# Computational notebook: a 68-residue minibinder against a CENP-V/GFA domain protein

The target was a CENP-V/GFA domain-containing protein from leotiomyceta, a large group of fungi; the chain modelled may be one domain of it. Proteins of this family typically bind zinc through conserved cysteines.

Target sequence: MSLRSADKSKPYLPLSGGTNDGHSTPTSATATCFCGAVQLAFNPSTVTDVHLCNCTDCHKIHSSLFGCNFVIPDSALQHVRGQNKLTEYSTSKSVGTGNTMTNHFCMVCGSIMYRIGTGFPGKVIMRVGTVDDFSLMEGLMKPEVEQFVKDRVSWLRGVEGARQVEGFAYA

The site was assembled from separate stretches of the target: loop residues K8 and S9, the segment S24 to P26, the run from P44 to D49, and a region from D133 to E144 that includes a short helix. It was mixed in character, with small polar residues, exposed backbone, greasy patches at P26, L136 and L140, acidic D133 and E144, and basic K8 and K142.

Starting binder sequence: REFSAEDRAFRAEMERDIARAKSPEFRRKLRRQLRQFDYMPAARAAEFRRFYREWMRENAPRDDWDRQ

A model of the two together, with the target as the first chain:
Amino acid sequence: MSLRSADKSKPYLPLSGGTNDGHSTPTSATATCFCGAVQLAFNPSTVTDVHLCNCTDCHKIHSSLFGCNFVIPDSALQHVRGQNKLTEYSTSKSVGTGNTMTNHFCMVCGSIMYRIGTGFPGKVIMRVGTVDDFSLMEGLMKPEVEQFVKDRVSWLRGVEGARQVEGFAYA
Amino acid sequence: REFSAEDRAFRAEMERDIARAKSPEFRRKLRRQLRQFDYMPAARAAEFRRFYREWMRENAPRDDWDRQ
């Protein structure tokens, strides 16, 4: 059964399994890593930005061609389980100011769950791909901005309706 | 998805709210909520309608209708 035809009132699971204990309400929705050891909850009504990033860092971080992200205040994030299973990787080689970006990922399965940056105080940069509610992925979390389009591979089209930005969209 | 008459009227209410919003940041929040309403399963629509009306009372930056 495809995701588009599935009962979207329930969380979806990866083909290889995971846990079937996510939830989604207008004020609380879950994001779960591939193996299920780490689960977060966030308030979807607090999302401040939704963007897709084609930068070369995102290529390496996600082992993919882009990152798809949404931003919430840090007060809107809860660690439901597995906070002690999150590990970190930090770098201070950010553009312009020496700000540190820290990846938080599941030590069991490697899923990147969120990033925090000293240049983005009070904010958490979440990953759309970890969200358990497919209707959120299709609805609220459709990217509004696509950044670093100069680094997008030539055979992918841009996100329809999203503002296309050559470099960084959030000055 | 297919909208009931109630959901069509509610969607029109949300569109009117977007048109009245003066803050670009708040307007973007409203557009996100409208998009979510369009993509959510119909079974969640009633819960969302209650949430949205409460959320608007708490978060609308210039709507003082509750004081009139």

The binder met this site with helix 2, helix 3 and the loop joining them. Everything said here about structure and binding was computed by structure-based prediction; none of it was measured. Each trial was compared with the running best, which at the outset was the starting design.

## Trial 1

The substitution was P to Y at position 41, in the loop between helices 2 and 3. P41 had rested against K8 and S9 of the target. The variant was expected to be a much weaker binder, so the starting design remained the running best. The model gave no reliable placement for Y41. A plausible reason is that the larger, more flexible tyrosine did not suit a tight turn that proline had held stiff.

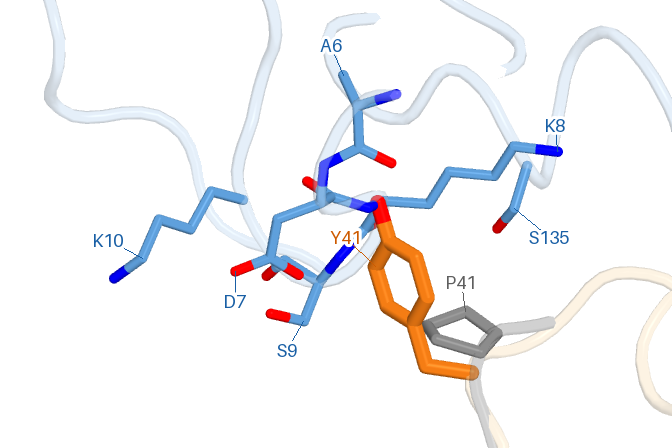
P41Y laid onto the earlier design's pose, with the old side chain gray, the new one orange and target residues, including K8 and S9, blue. Throughout, dashed lines are the polar contacts of just the one model drawn; the description keeps to bonds found in a majority of the models.

## Trial 2

R to L at position 44 changed the first part of helix 3. R44 had hydrogen-bonded to the backbone of target K8 and formed a salt bridge with target D133. Binding was predicted to be severely impaired, and the running best was unchanged. L44 had no dependable modelled position. Leucine carries no charge and cannot hydrogen-bond through its side chain, so the loss of both polar contacts probably mattered.

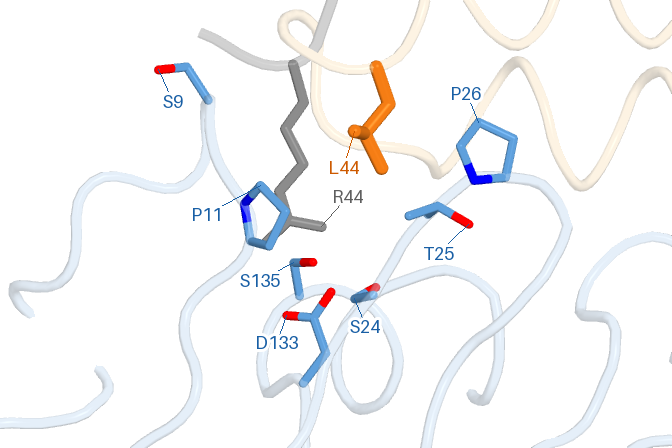
R44L at the binder's helix 3, with target residues S9, S24, P26 and D133 among those drawn.

## Trial 3

Three substitutions came together: R to K at position 32, R to A at position 35 and E to K at position 47. On helix 2, R32 had bonded to the backbone of target V47 and T48 and paired with target E144, while R35 had bonded to the backbone of G139 and lain close to the like-charged K142. On helix 3, E47 had touched target P26.

The triple variant was expected to be a far weaker binder and was set aside. Its interface was not modelled with confidence. K32 kept the positive charge, so charge alone evidently did not rescue the set, but the three effects cannot be separated.

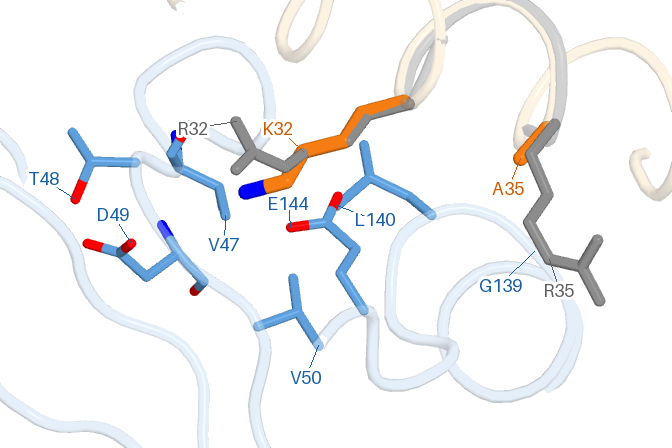
R32K and R35A laid onto the earlier design's pose, near target residues V47, T48, G139 and E144.

## Trial 4

This trial combined R to A at position 32, Q to N at position 33 and E to R at position 47. R32 had its contacts with target V47, T48 and E144; Q33, beside it on helix 2, had only brushed target S45; E47 had lain against target P26. The combination was predicted to impair binding, plainly though not drastically, and the running best stood. No trustworthy new contacts emerged. Alanine cannot form the salt bridge to E144, which may have contributed.

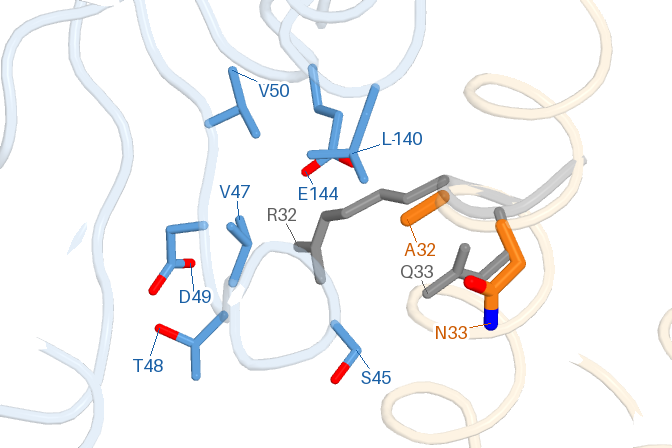
R32A and Q33N laid onto the earlier design's pose, with target residues S45, V47, T48 and E144 among those drawn.

## Trial 5

P to D at position 61 altered a loop near the binder's C-terminal end. P61 had no lasting contact with the target. Predicted binding was about the same, and the substitution was not carried forward. D61 made no lasting contact either, which fits a position away from the interface.

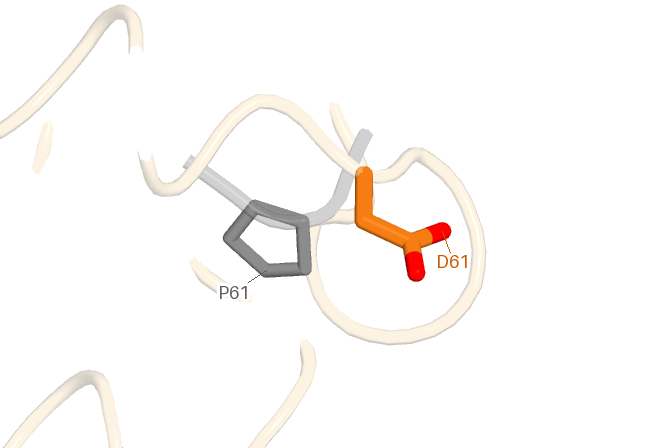
P61D in the binder's C-terminal loop, with no target residue close enough to be drawn.

## Trial 6

All three substitutions were on helix 2: F to L at position 26, Q to Y at position 36 and Y to H at position 39. F26 had no steady target contact. Q36 had hydrogen-bonded to target S135 and to the backbone of L140 while resting on L136 and L140. Y39 had covered target E138 and G139.

The variant was expected to be a weaker binder, and the starting design was retained. Y36 still covered L136 and L140, added P26 and bonded to the backbone of T25, but the link to S135 was gone. H39 kept its neighbours, while R35 bonded to the backbone of L140 and left K142. New contacts did not make up for whatever was lost, and the contacts do not say which substitution was responsible.

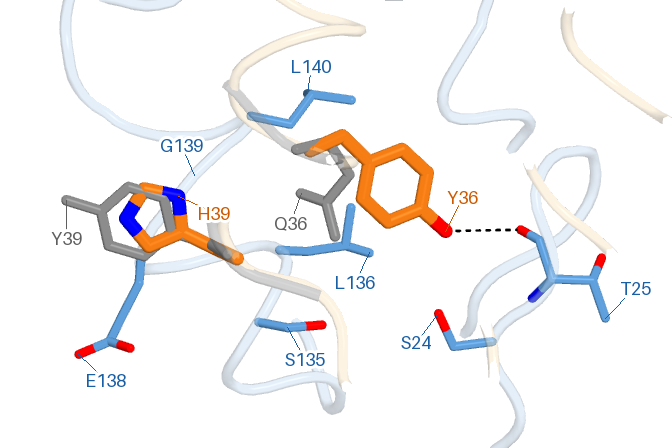
Q36Y and Y39H on the binder's helix 2, near target residues T25, L136, E138, G139 and L140.

## Trial 7

Helix 2 changed at three places: K to R at position 29, R to G at position 32 and Q to E at position 36. K29 had only grazed target V47. R32 had held V47, T48 and E144, and Q36 had bonded to S135 and the backbone of L140. Predicted binding fell sharply, leaving the running best in place. The new side chains had no reliable positions. G32 has no side chain with which to reach E144, a likely part of the loss, though not an isolated one.

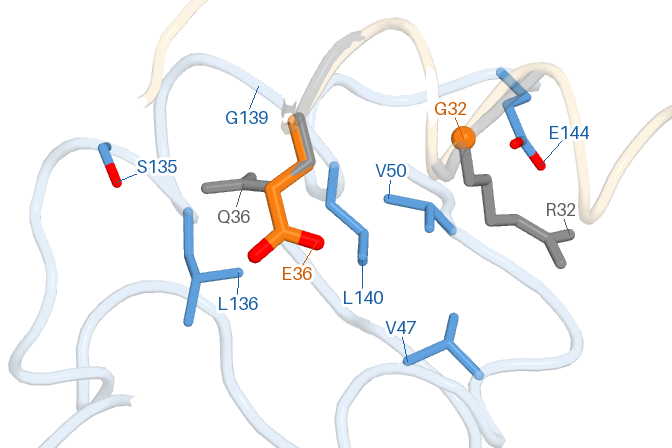
Q36E and R32G laid onto the earlier design's pose, near target residues V47, S135, L136, L140 and E144.

## Trial 8

P to E at position 41 returned to the loop between the helices, where proline had sat against target K8 and S9. The variant was expected to be a much weaker binder and was dropped. E41 could not be placed with confidence. A negative charge near K8 might have been thought helpful, yet it did not compensate for losing proline, whose rigidity may be what this turn needs.

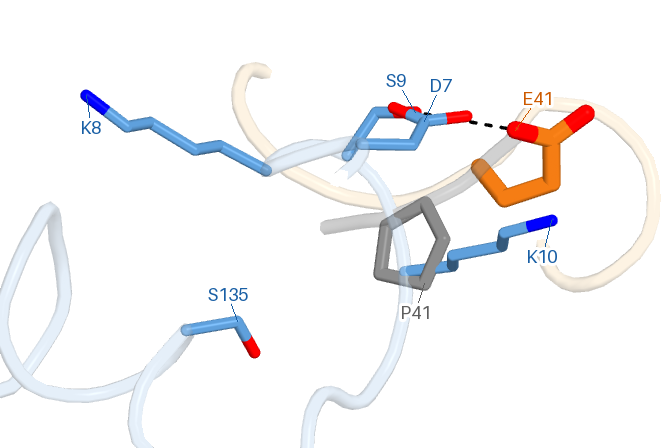
P41E in the loop between the binder's helices 2 and 3, with target residues D7, K8, S9, K10 and S135 drawn.

## Trial 9

R to V at position 32, R to E at position 35 and Q to W at position 36 were made together on helix 2. The old residues had engaged, in turn, V47, T48 and E144; G139 and K142; and S135, L136 and L140 of the target. Binding was predicted to be greatly impaired, and nothing was carried forward. No confident contacts were available. Valine cannot pair with E144, which may have hurt; the trial does not reveal what W36 would do in other company.

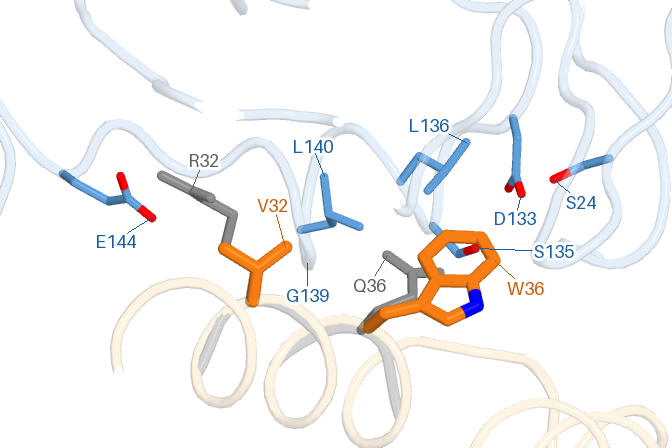
R32V and Q36W laid onto the earlier design's pose, with target residues S135, L136, L140 and E144 among those drawn.

## Trial 10

The substitutions were Y to E at position 39, P to A at position 41 and E to D at position 47. Y39 had covered target E138 and G139, P41 had touched K8 and S9, and E47 had met P26. The trio was expected to bind far more weakly, so the running best held. The modelled interface was unreliable. E39 would bring a negative charge towards E138, a probable source of repulsion, but the other two changes may have weighed as much.

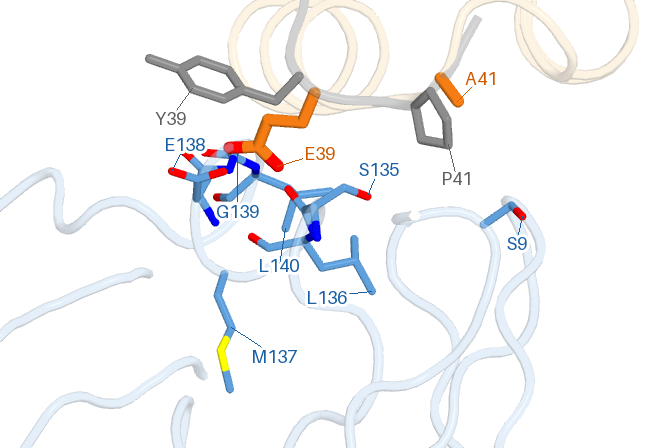
Y39E and P41A laid onto the earlier design's pose, near target residues S9, S135, E138 and G139.

## Trial 11

Q to S at position 36 was joined by R to T at position 44 and F to L at position 48. Q36 had bonded to target S135 and the backbone of L140; R44 had bonded to the backbone of K8 and paired with D133; F48, on helix 3, had lightly approached P26. Predicted binding was much poorer, and the starting design stayed in front. None of the replacements was placed dependably. Threonine cannot form a salt bridge with D133, one likely contributor among three.

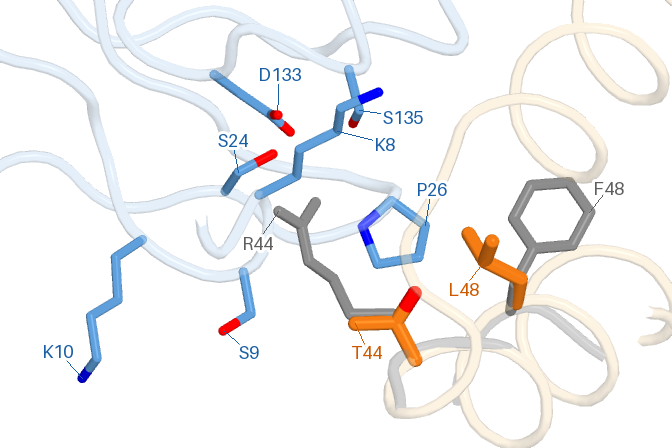
R44T and F48L laid onto the earlier design's pose, near target residues K8, S9, P26 and D133.

## Trial 12

This set held R to H at position 32, M to Y at position 40 and F to M at position 51. R32 had gripped target V47, T48 and E144. M40, in the loop, had come near S135, and F51, on helix 3, had rested on P26, T27 and S45. The variant was expected to be a far weaker binder and was not kept. Without a reliable pose, its new contacts remain unknown. Histidine is shorter than arginine and often uncharged, which may have weakened the hold on E144.

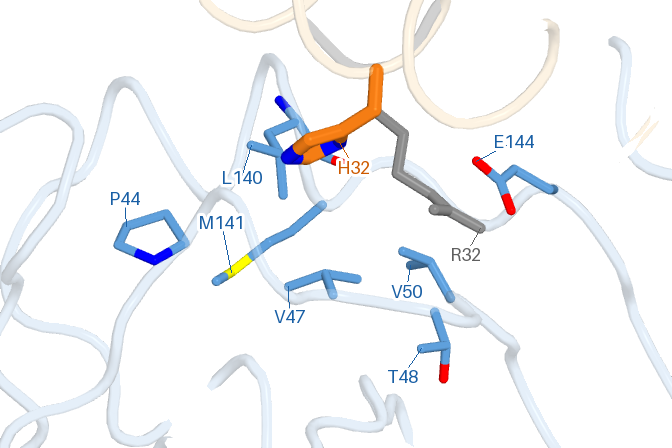
R32H laid onto the earlier design's pose, near target residues P44, V47, T48 and E144.

## Trial 13

Q to L at position 36, M to L at position 40 and F to V at position 51 made up this variant. Q36 had combined polar bonds to S135 and the L140 backbone with contact to L136 and L140; M40 had skirted S135; F51 had covered P26, T27 and S45 of the target. Binding was predicted to suffer badly, and the running best did not change. No firm contacts could be read. Valine offers less surface than phenylalanine, and L36 no polar group, so either could have contributed.

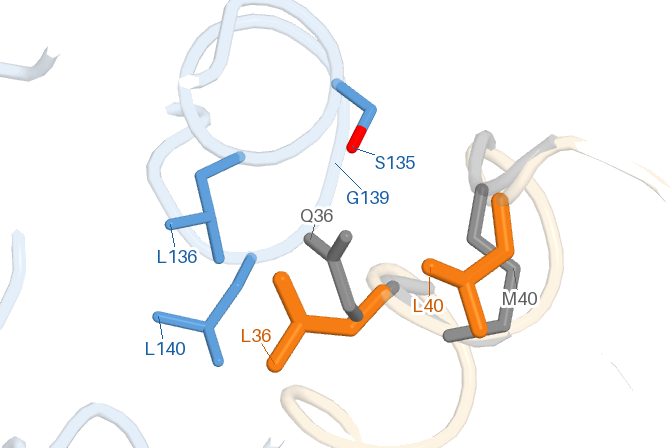
Q36L and M40L laid onto the earlier design's pose, near target residues S135, L136, G139 and L140.

## Trial 14

R to A at position 32, Q to L at position 36 and P to D at position 41 were tested together. They replaced the contacts to V47, T48 and E144, the contacts to S135, L136 and L140, and the proline against target K8 and S9. The result was a much weaker predicted binder, and the starting design was kept. The interface was again unresolved. Losing polar partners at two helix positions and proline in the turn is a reasonable explanation, with the shares unknown.

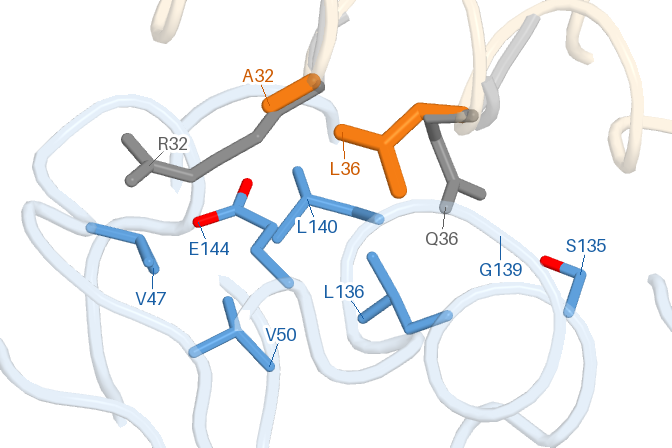
R32A and Q36L laid onto the earlier design's pose, near target residues V47, S135, L136, L140 and E144.

## Trial 15

Q to F at position 36 was made alone. Q36 had bonded to target S135 and to the backbone of L140 while lying on L136 and L140. The variant was expected to be a weaker binder, by a plain margin, and was not adopted. F36 had no confident placement. Phenylalanine suits greasy neighbours but cannot replace glutamine's hydrogen bonds, a likely cost here.

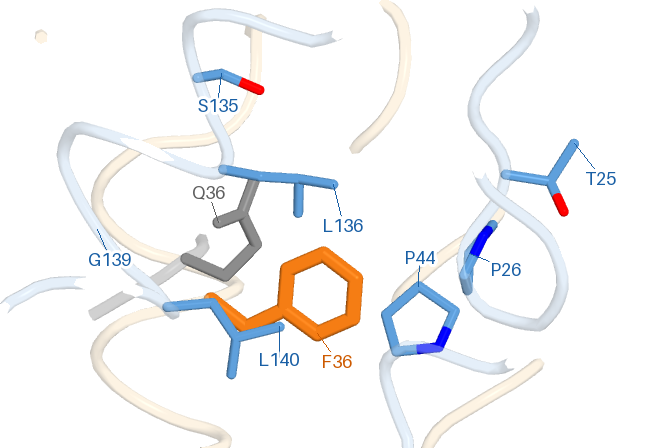
Q36F on the binder's helix 2, near target residues P26, P44, S135, L136 and L140.

## Trial 16

Three neighbours on helix 2 changed: Q to Y at position 33, R to N at position 35 and Q to W at position 36. Q33 had scarcely met target S45. R35 had bonded to the backbone of G139 but lain near K142, and Q36 had its bonds to S135 and the L140 backbone.

This variant was predicted to improve binding and became the running best, with all three substitutions carried forward. Y33 bonded to the backbone of S45 and rested on it. N35 kept contact with G139, without a positive charge facing K142. W36 spread over P26, P44, S45, L136 and L140. K29 gained bonds to the backbone of S45 and V47, and R44 one to the backbone of S9. The broad aromatic contact probably helped, but the credit belongs to the set.

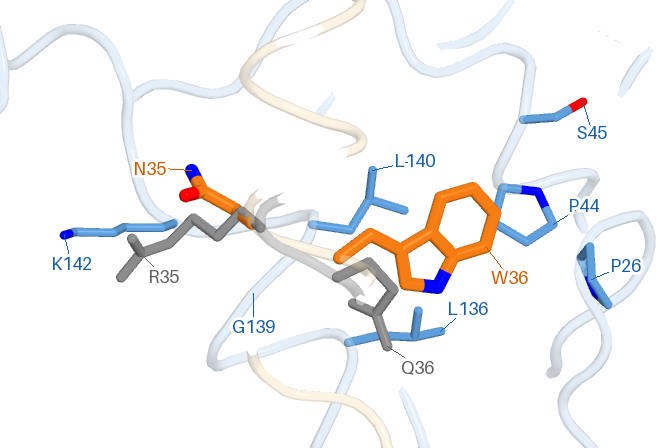
Q36W and R35N on the binder's helix 2, near target residues P26, P44, S45, L136, G139, L140 and K142.

## Trial 17

K to Q at position 29 was made alone on the new running best. K29 had been bonding to the backbone of target S45 and V47. The substitution was expected to give a stronger binder, and it was carried forward. Q29 merely hovered near S45, V47 and T48, and R32 lost its bonds to the backbone of V47 and T48. These contacts do not explain the gain.

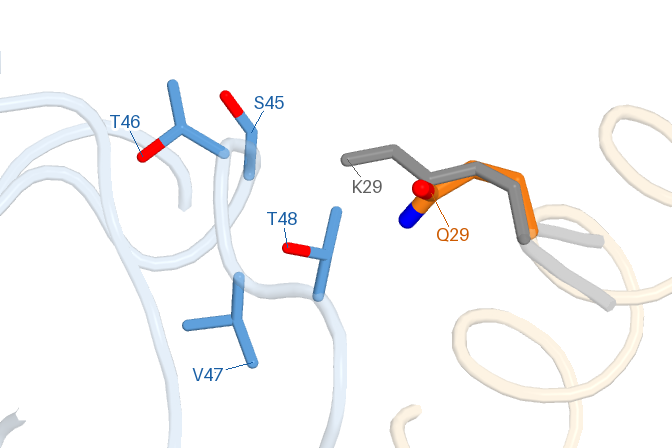
K29Q on the binder's helix 2, with target residues S45, T46, V47 and T48 drawn.

## Trial 18

The substitutions were E to A at position 25, M to T at position 40 and P to D at position 61. E25 and P61 had no lasting target contact, and M40 had only approached S135. The trio was predicted to improve binding and became the running best. None of the new residues held a steady contact, so the interface offers no direct explanation. P61D alone had made little difference in the starting design, which leaves the source of the gain open.

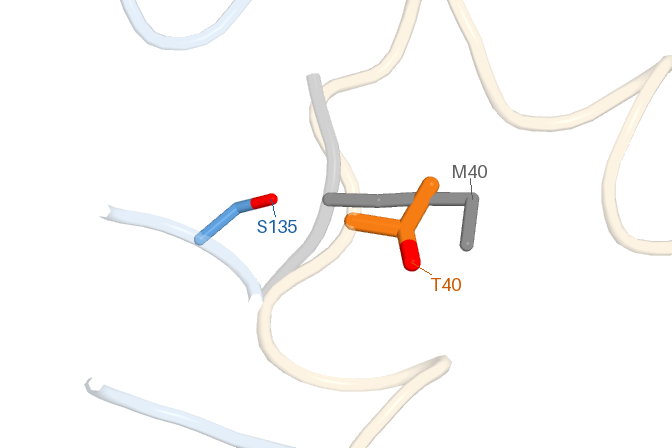
M40T in the loop between the binder's helices 2 and 3, with target residue S135 drawn.

## The final design

The last variant was the overall best, and was expected to be a much stronger binder than the starting design.

Final binder sequence: REFSAEDRAFRAEMERDIARAKSPAFRRQLRRYLNWFDYTPAARAAEFRRFYREWMRENADRDDWDRQ

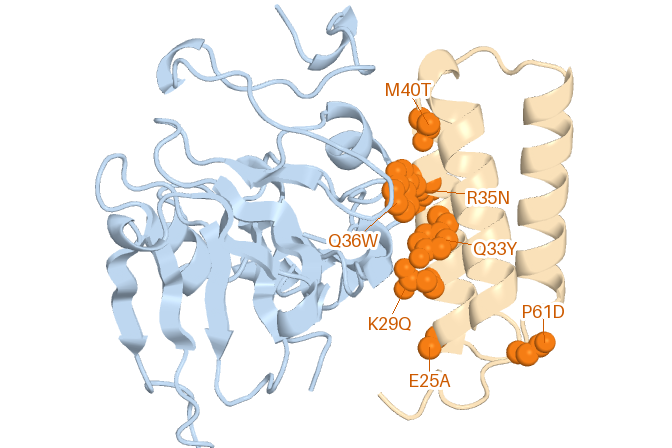
The whole final complex, with the target pale blue, the binder pale orange and the side chains that differ from the start shown as orange spheres.

## What this target wants from a binder

The predictions favor a helix 2 that presents aromatic side chains to the target's greasy patches. In the final model, W36 covered P26, P44, S45, L136 and L140, and Y33 held S45. Tryptophan at 36 needs suitable neighbours: it appeared in a failing set with V32 and E35, and in the improved one with Y33 and N35. Phenylalanine alone at 36 was unfavorable, so aromaticity by itself is not enough.

Arginine is the safest choice at 32 and 44. In the final model R32 paired with target E144, and R44 paired with D133 and bonded to S24. Losing R44 to leucine was damaging on its own; every replacement of R32 fared poorly, but always alongside other changes. Proline belongs at 41, where tyrosine and glutamate each failed alone.

Y39, E47 and F51 are best kept, since variants changing them did poorly, though never in isolation. N35 and Q29 are worth retaining: asparagine avoids a positive charge near K142, and glutamine was favored over lysine at 29 for reasons the contacts do not show. Away from the interface, at 25 and 61, changes appear tolerated, and their value is best judged in combination.